The starting design was an antibody Fv directed at a DUF3597 domain-containing protein. All structures and binding effects described here were computed, and none of the designs was made or assayed.

Target: MGILSSIFQKIFPPSHPAVTQSAASGSTSGSSAAPAQPSSAGGSTIAPDAPAASQAIQEVDVENVLDAMPSAQQLNWRTSIVDLMKLLGLDSSLQSRTSLAHELNYSGDTSDSAAMNIWLHRQVMNKVAQNGGKVPADLKD

Starting design: VH: EVQLVESGGGLVQPGGSLRLSCAASGFTLSYYIIHWVRQAPGKGLEWVASIFIYNGKTYYADSVKGRFTISADTSKNTAYLQMNSLRAEDTAVYYCARFGDYSYLTLEYWGQGTLVTVSS VL: DIQMTQSPSSLSASVGDRVTITCRASQSISNSLAWYQQKPGKAPKLLIYSASTLQSGVPSRFSGSRSGTDFTLTISSLQPEDFATYYCQQNYSYPLTFGQGTKVEIK

Modelled complex:
């Protein structure tokens, strides 16, 4: 179970492909991800019978999701990977951020944590945007 | 210790060009953001340009877009501001700045500044 | 572009006074605001980031607060070294923009 998938589980609805693809890779007990009818909270209440993008998934407004979370007014998730991870209830320690950096193939010096943190924040936002998240243009490449 | 040292300022006529340098020491530039901020004599601070060094993405104030180019040479640990088509209103002290350990877009480390005077 | 309207443009105060400087954003910027102090001939010095978080080494008499799009820098008991010009800066989106500054002078 990767740290990026944990971030997706906190941002996206449970039925969203960014979450279901990650969860399917974490099981070894022989259960497959069923082609279940997911429920959407942010758009159409109709759950059409289609397994990929089938949830009639609207683009998730990541800014609204994060700003509605507890502590959003005390944590600067827009400019801090540490505060983003805290907001999501995840371990934000240097060890966890270093693990995320390796997961994302960071090529820089992980002992220079300030440089690593900017890159991490940007790549997390890029990955969220690539997986159906609406992210402010200034926060992504 | 983190240091930024600007150089390359001077007197130039309108329409001229200058290249400012921001030499970094105490850190490796490769994965940082460098900002240029200017201050006209007796005036406030104005952000000019920013560069994400690792991928070269740049941002410019409208007042300088098309005339100024921010760049970096990681082998020299130095960022640059190429200023073309200079105007009298570009007269200012030019600072380079870097963010700090806790906040990515706040300017914790500043150089001493270099004066650019654009005058006939 | 996000305009930062800072007030007052100048003020006079005595040592020991409580000083309040206000900065208003033209739109919501969440807590993406910093405060800087600048003395003549010197580069700006970061005081507060994320609207209310005190930078390391900054005296506790400095504080920042937010109410919607209104941001306040407070010096609880003005000291002689606090006579300077103060700037707010939003870092919510490009272009990054500063308030016009507030000059705090000795009365």
């Amino acid at each position: 179970m990767g740290i990026l998938s944990s971030i997706f589980q906190k941002i996206f609805p449970p039925s969203h492909p960014a979450v279901t693809q990650s969860a399917a890779s974490g099981s070894t007990s022989g259960s497959s991800a069923a082609p279940a009818q997911p429920s959407s909270a942010g758009g159409s209440t109709i759950a059409p019978d289609a397994p990929a993008a089938s949830q009639a998934i609207q683009e998730v407004d990541v800014e609204n999701v994060l700003d509605a979370m507890p502590s959003a007014q005390q944590l600067n998730w827009r400019t801090s990977i540490v505060d983003l991870m805290k907001l999501l209830g995840l371990d934000s320690s240097l060890q966890s951020r270093t693990s995320l950096a390796h997961e994302l193939n960071y090529s820089g010096d992980t002992s220079d944590s300030a440089a690593m943190n900017i890159w991490l924040h940007r790549q997390v936002m890029n990955k969220v945007a690539q997986n159906g998240g609406k992210v402010p243009a200034d926060l992504k490449d | 210790e983190v240091q930024l040292v600007e150089s390359g300022g001077g007197l130039v006529q309108p329409g001229g060009s200058l290249r400012l340098s921001c030499a970094a020491s105490g850190f490796t530039l490769s994965y940082y953001i460098i900002h240029w901020v200017r201050q006209a004599p007796g005036k406030g601070l104005e952000w000019v340009a920013s560069i994400f060094i690792y991928n070269g993405k740049t941002y410019y104030a409208d007042s300088v877009k098309g005339r100024f180019t921010i760049s970096a040479d990681t082998s020299k640990n130095t960022a640059y501001l190429q200023m073309n088509s200079l105007r009298a209103e570009d007269t200012a002290v030019y600072y380079c700045a870097r963010f700090g350990d806790y906040s990515y877009l706040t300017l914790e480390y500043w150089g001493q500044g270099t004066l650019v005077t654009v005058s006939s | 572009d996000i305009q930062m309207t800072q007030s007052p443009s100048s003020l006079s105060a005595s040592v020991g006074d409580r000083v309040t400087i206000t900065c208003r954003a033209s739109q919501s910027i969440s807590n993406s605001l910093a405060w800087y102090q600048q003395k003549p001939g010197k580069a700006p010095k970061l005081l507060i980031y994320s609207a209310s978080t005190l930078q390391s080494g900054v005296p506790s008499r400095f504080s920042g607060s937010r109410s919607g799009t209104d941001f306040t820098l407070t010096i609880s008991s003005l000291q002689p070294e606090d006579f300077a010009t103060y700037y707010c800066q939003q870092n919510y989106s490009y272009p990054l923009t500063f308030g016009q500054g507030t000059k705090v002078e000795i009365k």

Numbering is sequential along each chain. Antibody residues are labelled heavy or light, and all others belong to the target.

The heavy chain formed most of the interface. Its CDR-H1 lay against Asp112, Ala114, Ala115, Ile118 and Trp119, while CDR-H2 reached Arg122, Gln123 and the terminal Asp141. CDR-H3 bridged Ile118 and the loop bearing Thr79 and Ser80. The light chain added hydrogen bonds to Glu63, Gln73, Arg78 and Asp138.

## Trial 1

Heavy Tyr32Val replaced a CDR-H1 tyrosine that hydrogen-bonded to Asp112 and rested against it, Ala114 and Ala115. Predicted affinity was much lower, and the starting design remained the incumbent. The variant could not be placed reliably on the target. Valine probably lacked both the reach to cover the alanines and a donor for the aspartate.

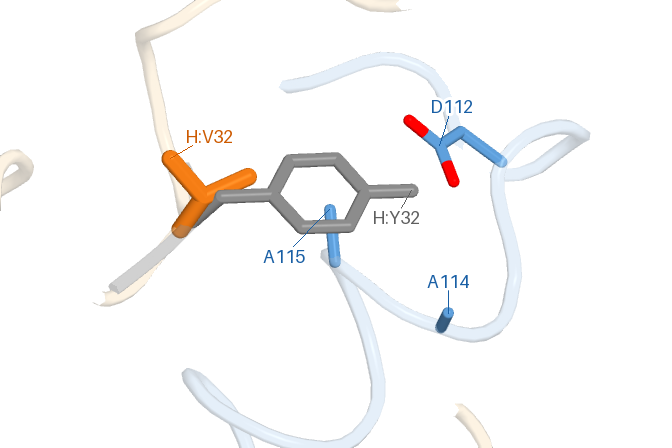
Heavy Tyr32Val beside Asp112, Ala114 and Ala115, with the old side chain gray, the new one orange and target residues blue. The close-ups each come from a single predicted structure, whose polar contacts are dashed; the text goes by what most predictions agree on, which may be fewer bonds.

## Trial 2

Heavy Phe52Ile/Tyr104Trp was combined with light Asn31His. Heavy Phe52 had leaned on Arg122, heavy Tyr104 had contacted Thr79, Ser80 and Ile118, and light Asn31 had grazed Gln73 through Asn76. The predicted effect was negative, and the set was dropped. No dependable binding mode emerged. Losing the flat ring against Arg122 or enlarging the one in CDR-H3 may have spoiled the fit.

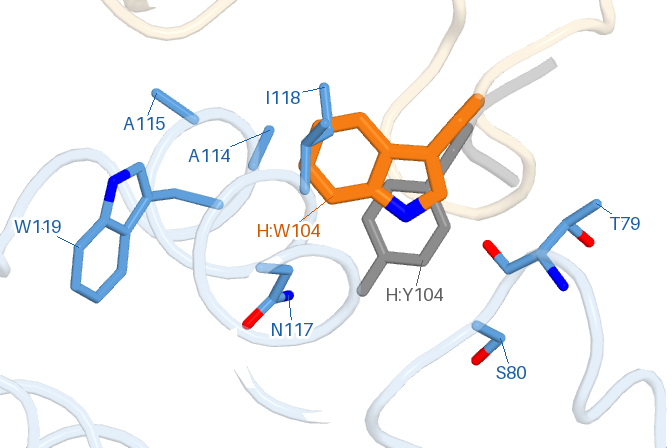
Heavy Tyr104Trp, overlaid on the incumbent's pose, near Thr79, Ser80 and Ile118.

## Trial 3

The replacements were heavy Tyr54Ser/Lys57Asn/Leu105Val. In CDR-H2, heavy Tyr54 had packed against Trp119 and hydrogen-bonded to Gln123 and Asp141, while heavy Lys57 skirted Arg122 and Asp141. Heavy Leu105 had touched Thr79. The combination was predicted to diminish binding sharply and was discarded. Its orientation was uncertain, but each new side chain was shorter, suggesting lost packing.

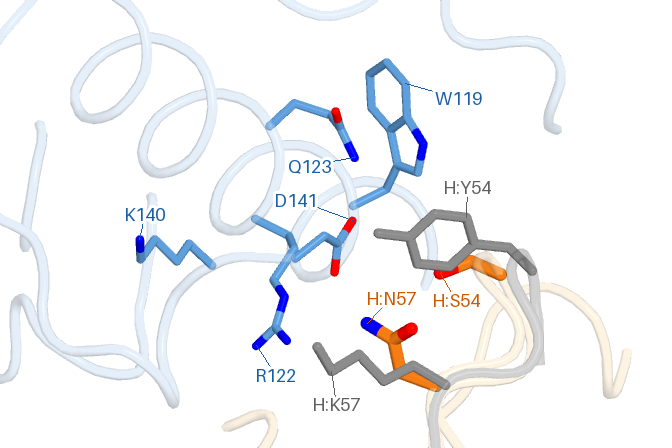
Heavy Tyr54Ser/Lys57Asn, superimposed on the incumbent's pose, with Trp119, Arg122, Gln123 and Asp141.

## Trial 4

Heavy Tyr54Trp changed the partner of Trp119, Gln123 and Asp141, while light Asn31His/Ser93Glu altered marginal contacts near Gln73 and Asp138, respectively. Together they were expected to hurt considerably, so the incumbent stood. No trustworthy complex was obtained. Tryptophan may have failed to reproduce the tyrosine's hydrogen bonds, and glutamate may have been repelled by Asp138.

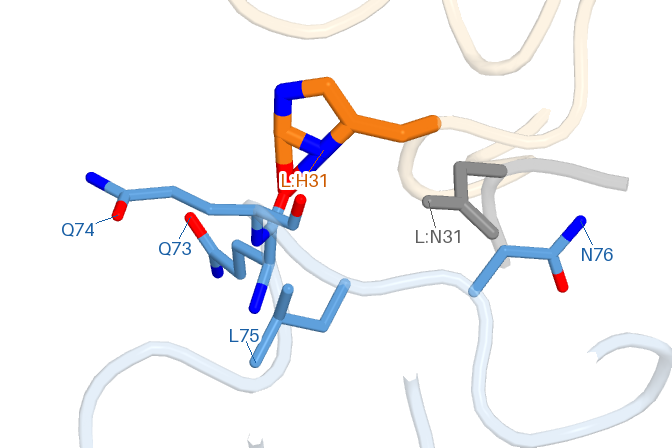
Light Asn31His beside Gln73, Gln74, Leu75 and Asn76.

## Trial 5

Heavy Phe52Tyr added a hydroxyl to the CDR-H2 ring lying against Arg122. Predicted affinity was essentially unchanged, and phenylalanine was retained. Tyrosine met the same arginine, suggesting that the shared ring did the work.

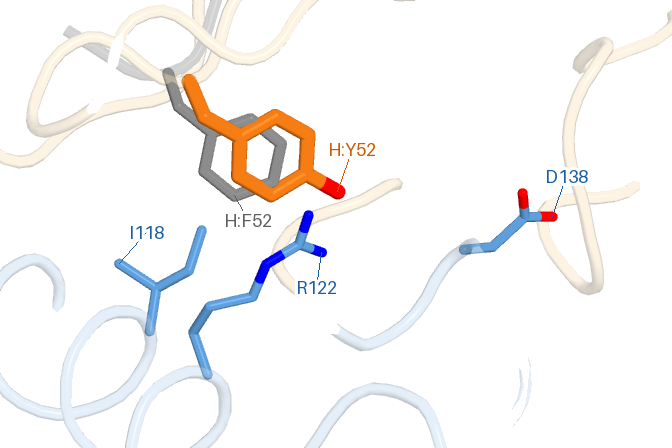
Heavy Phe52Tyr with Ile118, Arg122 and Asp138.

## Trial 6

Heavy Tyr31Phe accompanied light Ser30Asn/Asn91Ala. Heavy Tyr31 had nestled among Tyr106, Gly108, Ala115 and Trp119, whereas light Ser30 and light Asn91 had only brushed Arg78 and Thr79, respectively. The set was predicted to boost binding greatly, and this variant became the incumbent.

Heavy Phe31 kept its neighbours and added Ser107, light Asn30 packed against and hydrogen-bonded to Gln73, and light Ala91 stayed peripheral. Elsewhere, heavy Tyr102 gained packing with Asn76 and Ser80 and a hydrogen bond to Asp83, while light Tyr92 lost its bonds to Glu63 and Arg78. The hydroxyl of heavy Tyr31 seemed dispensable, and the longer amide plausibly suited Gln73, but no replacement could be credited alone.

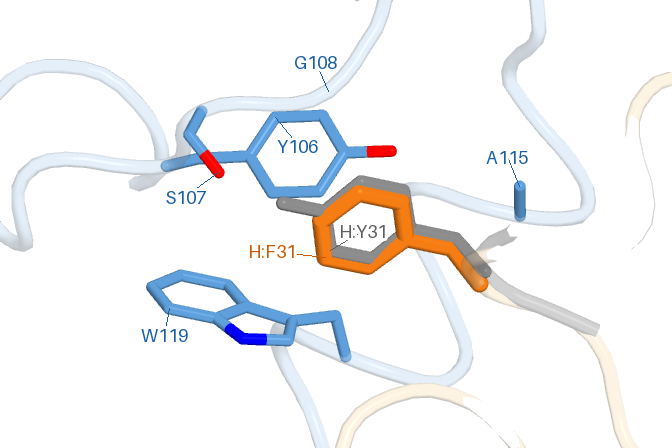
Heavy Tyr31Phe among Tyr106, Ser107, Gly108, Ala115 and Trp119.

## Trial 7

Heavy Phe31Ile/Tyr54Leu/Phe99Lys exchanged an aromatic residue in each heavy-chain CDR. The first two had both contacted Trp119, and the third had covered Ala114 and Ile118. The predicted effect was strongly negative, and nothing was kept. Although the variant's placement was unresolved, removing rings around Trp119 and bringing a charge to a nonpolar patch were both plausible costs.

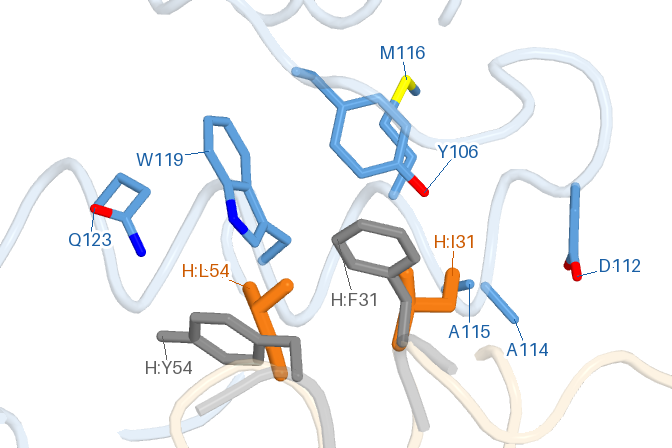
Heavy Phe31Ile/Tyr54Leu, laid over the incumbent's pose, near Tyr106, Ala115, Trp119 and Gln123.

## Trial 8

Heavy Tyr32Phe/Tyr102Leu/Ser103Gly changed residues hydrogen-bonded to Asp112, Asp83 and Thr79, respectively. With predicted affinity far lower, the variant was set aside. Heavy Phe32 preserved the packing but not the bond to Asp112, and heavy Leu102 and heavy Gly103 made only glancing contact around Asn76. The missing hydrogen bonds probably contributed, as might glycine's flexibility.

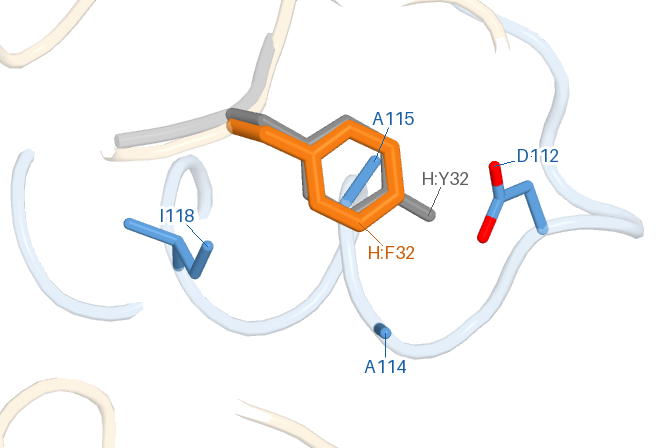
Heavy Tyr32Phe against Asp112, Ala114, Ala115 and Ile118.

## Trial 9

Heavy Phe99Leu put an aliphatic side chain where a CDR-H3 ring had met Ala114 and Ile118. The replacement was expected to help and was carried forward. Leucine itself held no persistent target contact. However, heavy Tyr32 now reached Ile118, the backbone of heavy Asp101 bonded to Asn117, and light Asn31 formed a main-chain hydrogen bond with Gln73, although heavy Tyr102 lost its packing with Asn76 and Ser80. A smaller, still nonpolar residue may have let the surrounding loops settle closer.

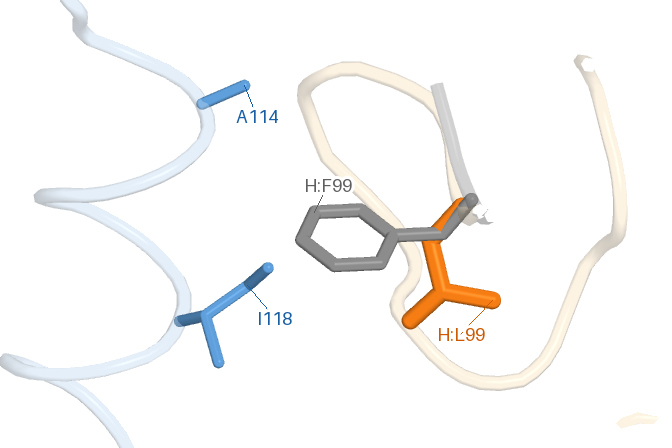
Heavy Phe99Leu beside Ala114 and Ile118.

## Trial 10

Light Tyr94Asn altered a CDR-L3 residue that lay against Asp138 and bonded to it through the backbone. Predicted affinity was lower, so tyrosine stayed. Asparagine kept the bond but lost the packing, suggesting that the ring's surface mattered. Heavy Asp101 also lost its bond to Asn117, while heavy Tyr102 regained contact with Asn76.

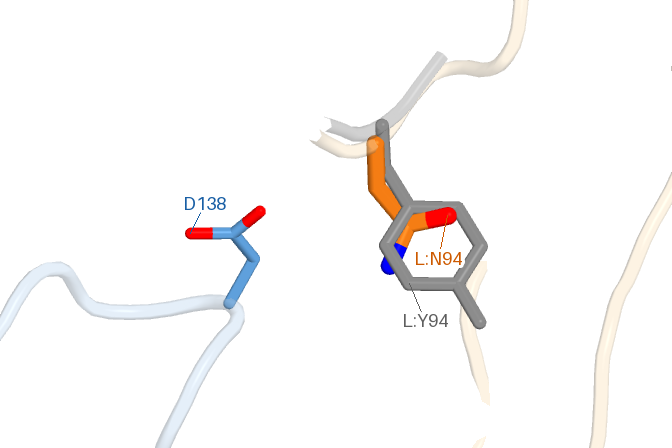
Light Tyr94Asn next to Asp138.

## Trial 11

Heavy Lys57Arg conserved the charge of a CDR-H2 residue that only skimmed Lys140 and Asp141. It was predicted to diminish binding severely and was not adopted. The arginine hydrogen-bonded to the backbone of Lys140 but brought its positive charge close to Arg122. Repulsion probably outweighed the new bond.

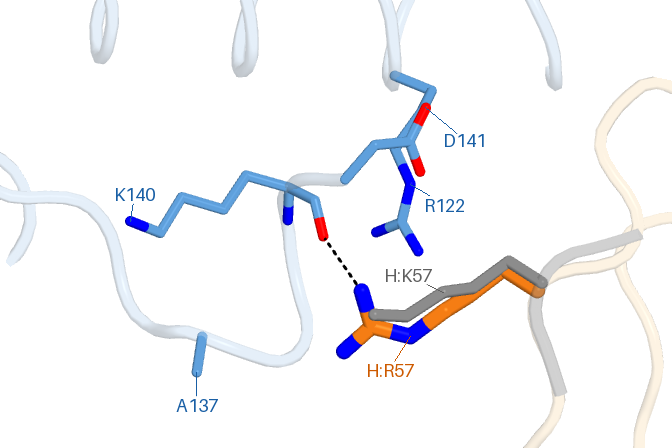
Heavy Lys57Arg with Arg122, Ala137, Lys140 and Asp141.

## Trial 12

Heavy Tyr59Asp/Gly100Arg was paired with light Asn31Phe. Heavy Tyr59 had bonded to Arg122 and the Asp138 backbone, heavy Gly100 had grazed Ala114, and light Asn31 had bonded to the backbones of Gln73 and Gln74. These replacements were expected to hurt badly, leaving the incumbent in place. With no reliable complex, the cause stayed open. Candidates included an acid near Asp138, crowding at Ala114 and loss of the amide's bond to Gln74.

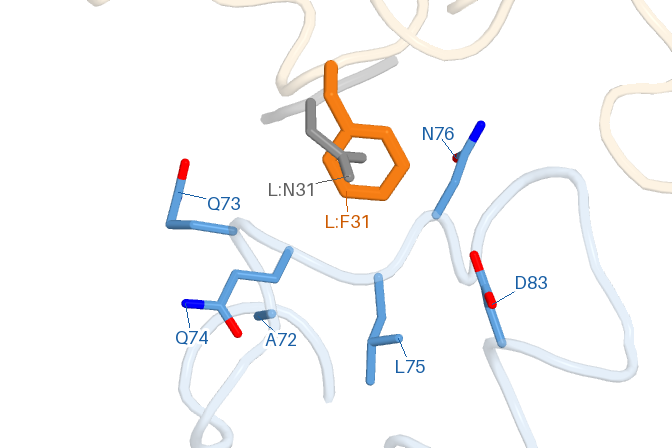
Light Asn31Phe near Gln73, Gln74, Asn76 and Asp83.

## Trial 13

Heavy Tyr54Leu/Asp101Asn/Tyr102Glu spanned CDR-H2 and CDR-H3. Heavy Tyr54 had engaged Trp119, Gln123 and Asp141. The other two had made backbone hydrogen bonds to Asn117 and Ser80, respectively, with heavy Tyr102 also touching Val82. The predicted effect was large and negative, and the variant was rejected.

Heavy Leu54 scarcely reached Trp119, heavy Asn101 rested on Ala114 without the Asn117 bond, and heavy Glu102 kept only its backbone bond. Heavy Phe31 lost Ser107, and heavy Lys57 approached Arg122 while bonding to the Ala137 and Lys140 backbones. Lost tyrosine contacts and charge repulsion may both have contributed.

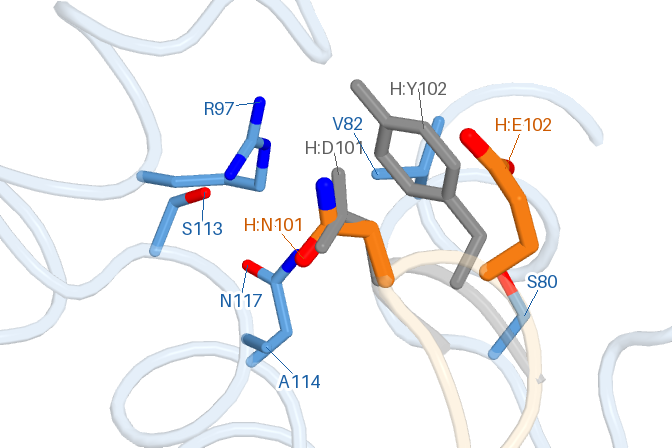
Heavy Asp101Asn/Tyr102Glu with Ser80, Val82, Ala114 and Asn117.

## Trial 14

Heavy Ile33Val/Asp101Glu/Ser103Tyr changed residues that had, respectively, packed against Ile118, bonded through the backbone to Asn117 and hydrogen-bonded to Thr79. Predicted affinity was higher, making this variant the incumbent.

Heavy Val33 still met Ile118. Heavy Glu101 kept the Asn117 bond, added one to Ser113 and lay against Ala114. Heavy Tyr103 spread over Asn76, Ser80 and Asp83 and hydrogen-bonded to the aspartate, while heavy Tyr102 lost its bond to Ser80. The longer CDR-H3 side chains probably reached more of the target, though their effects were not isolated.

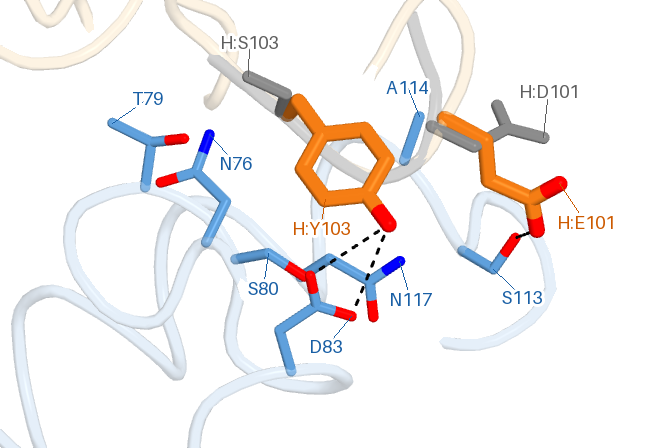
Heavy Asp101Glu/Ser103Tyr with Asn76, Ser80, Asp83, Ser113 and Asn117.

## Trial 15

Heavy Phe52Asp/Asn55Arg/Lys57Glu redistributed charge across CDR-H2. Heavy Phe52 had covered Ile118 and Arg122, heavy Asn55 had bonded to Asp141, and heavy Lys57 had lain at the fringe of Arg122, Lys140 and Asp141. The set was predicted to diminish binding markedly and was dropped. No convincing binding mode was found. The charges looked complementary to Arg122 and Asp141, but perhaps could not make up for the ring's packing and the amide's fit.

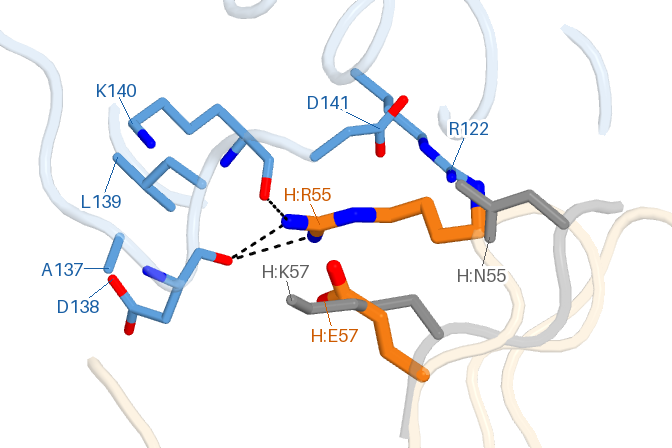
Heavy Asn55Arg/Lys57Glu near Arg122, Asp138, Lys140 and Asp141.

## Final design and target preferences

The best design came from trial 14, with predicted affinity far higher than at the start. It carried heavy Tyr31Phe/Ile33Val/Phe99Leu/Asp101Glu/Ser103Tyr and light Ser30Asn/Asn91Ala.

Final design: VH: EVQLVESGGGLVQPGGSLRLSCAASGFTLSFYVIHWVRQAPGKGLEWVASIFIYNGKTYYADSVKGRFTISADTSKNTAYLQMNSLRAEDTAVYYCARLGEYYYLTLEYWGQGTLVTVSS VL: DIQMTQSPSSLSASVGDRVTITCRASQSINNSLAWYQQKPGKAPKLLIYSASTLQSGVPSRFSGSRSGTDFTLTISSLQPEDFATYYCQQAYSYPLTFGQGTKVEIK

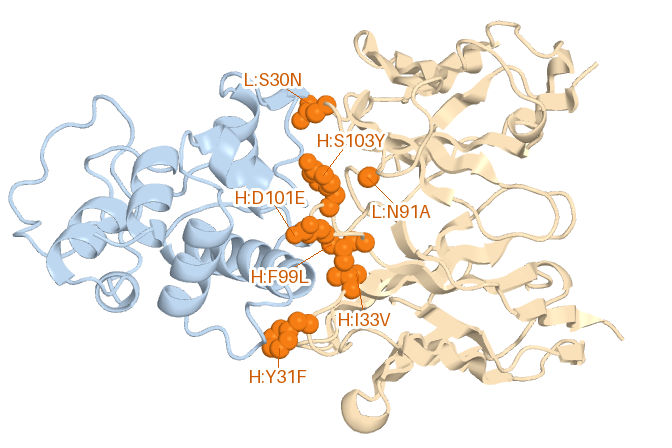
The final complex, with the target pale blue, the antibody pale orange and side chains that differ from the start as orange spheres.

The predictions favored aromatic coverage of the helix running from Ser113 to Gln123. Phenylalanine sufficed at heavy positions 31 and 52, whereas tyrosine suited heavy positions 32, 54 and 59, where packing came with hydrogen bonds. Modest aliphatic residues fitted heavy positions 33 and 99, both of which touched Ile118 in the final model.

Around this core, the favored design used polar side chains long enough to find partners: heavy Asn55 with Asp141, heavy Glu101 with Ser113, heavy Tyr103 with Asp83 and light Asn30 with Gln73. Heavy Tyr104 bridged Thr79 and His121, and light Tyr94 covered Asp138. Most of these preferences rested on modelled contacts and grouped replacements.

Single replacements argued most directly against valine at heavy position 32, asparagine at light position 94 and arginine at heavy position 57, next to the target's Arg122. Less conclusively, the predictions disfavored replacing heavy Tyr54 or exchanging interface rings for charged side chains.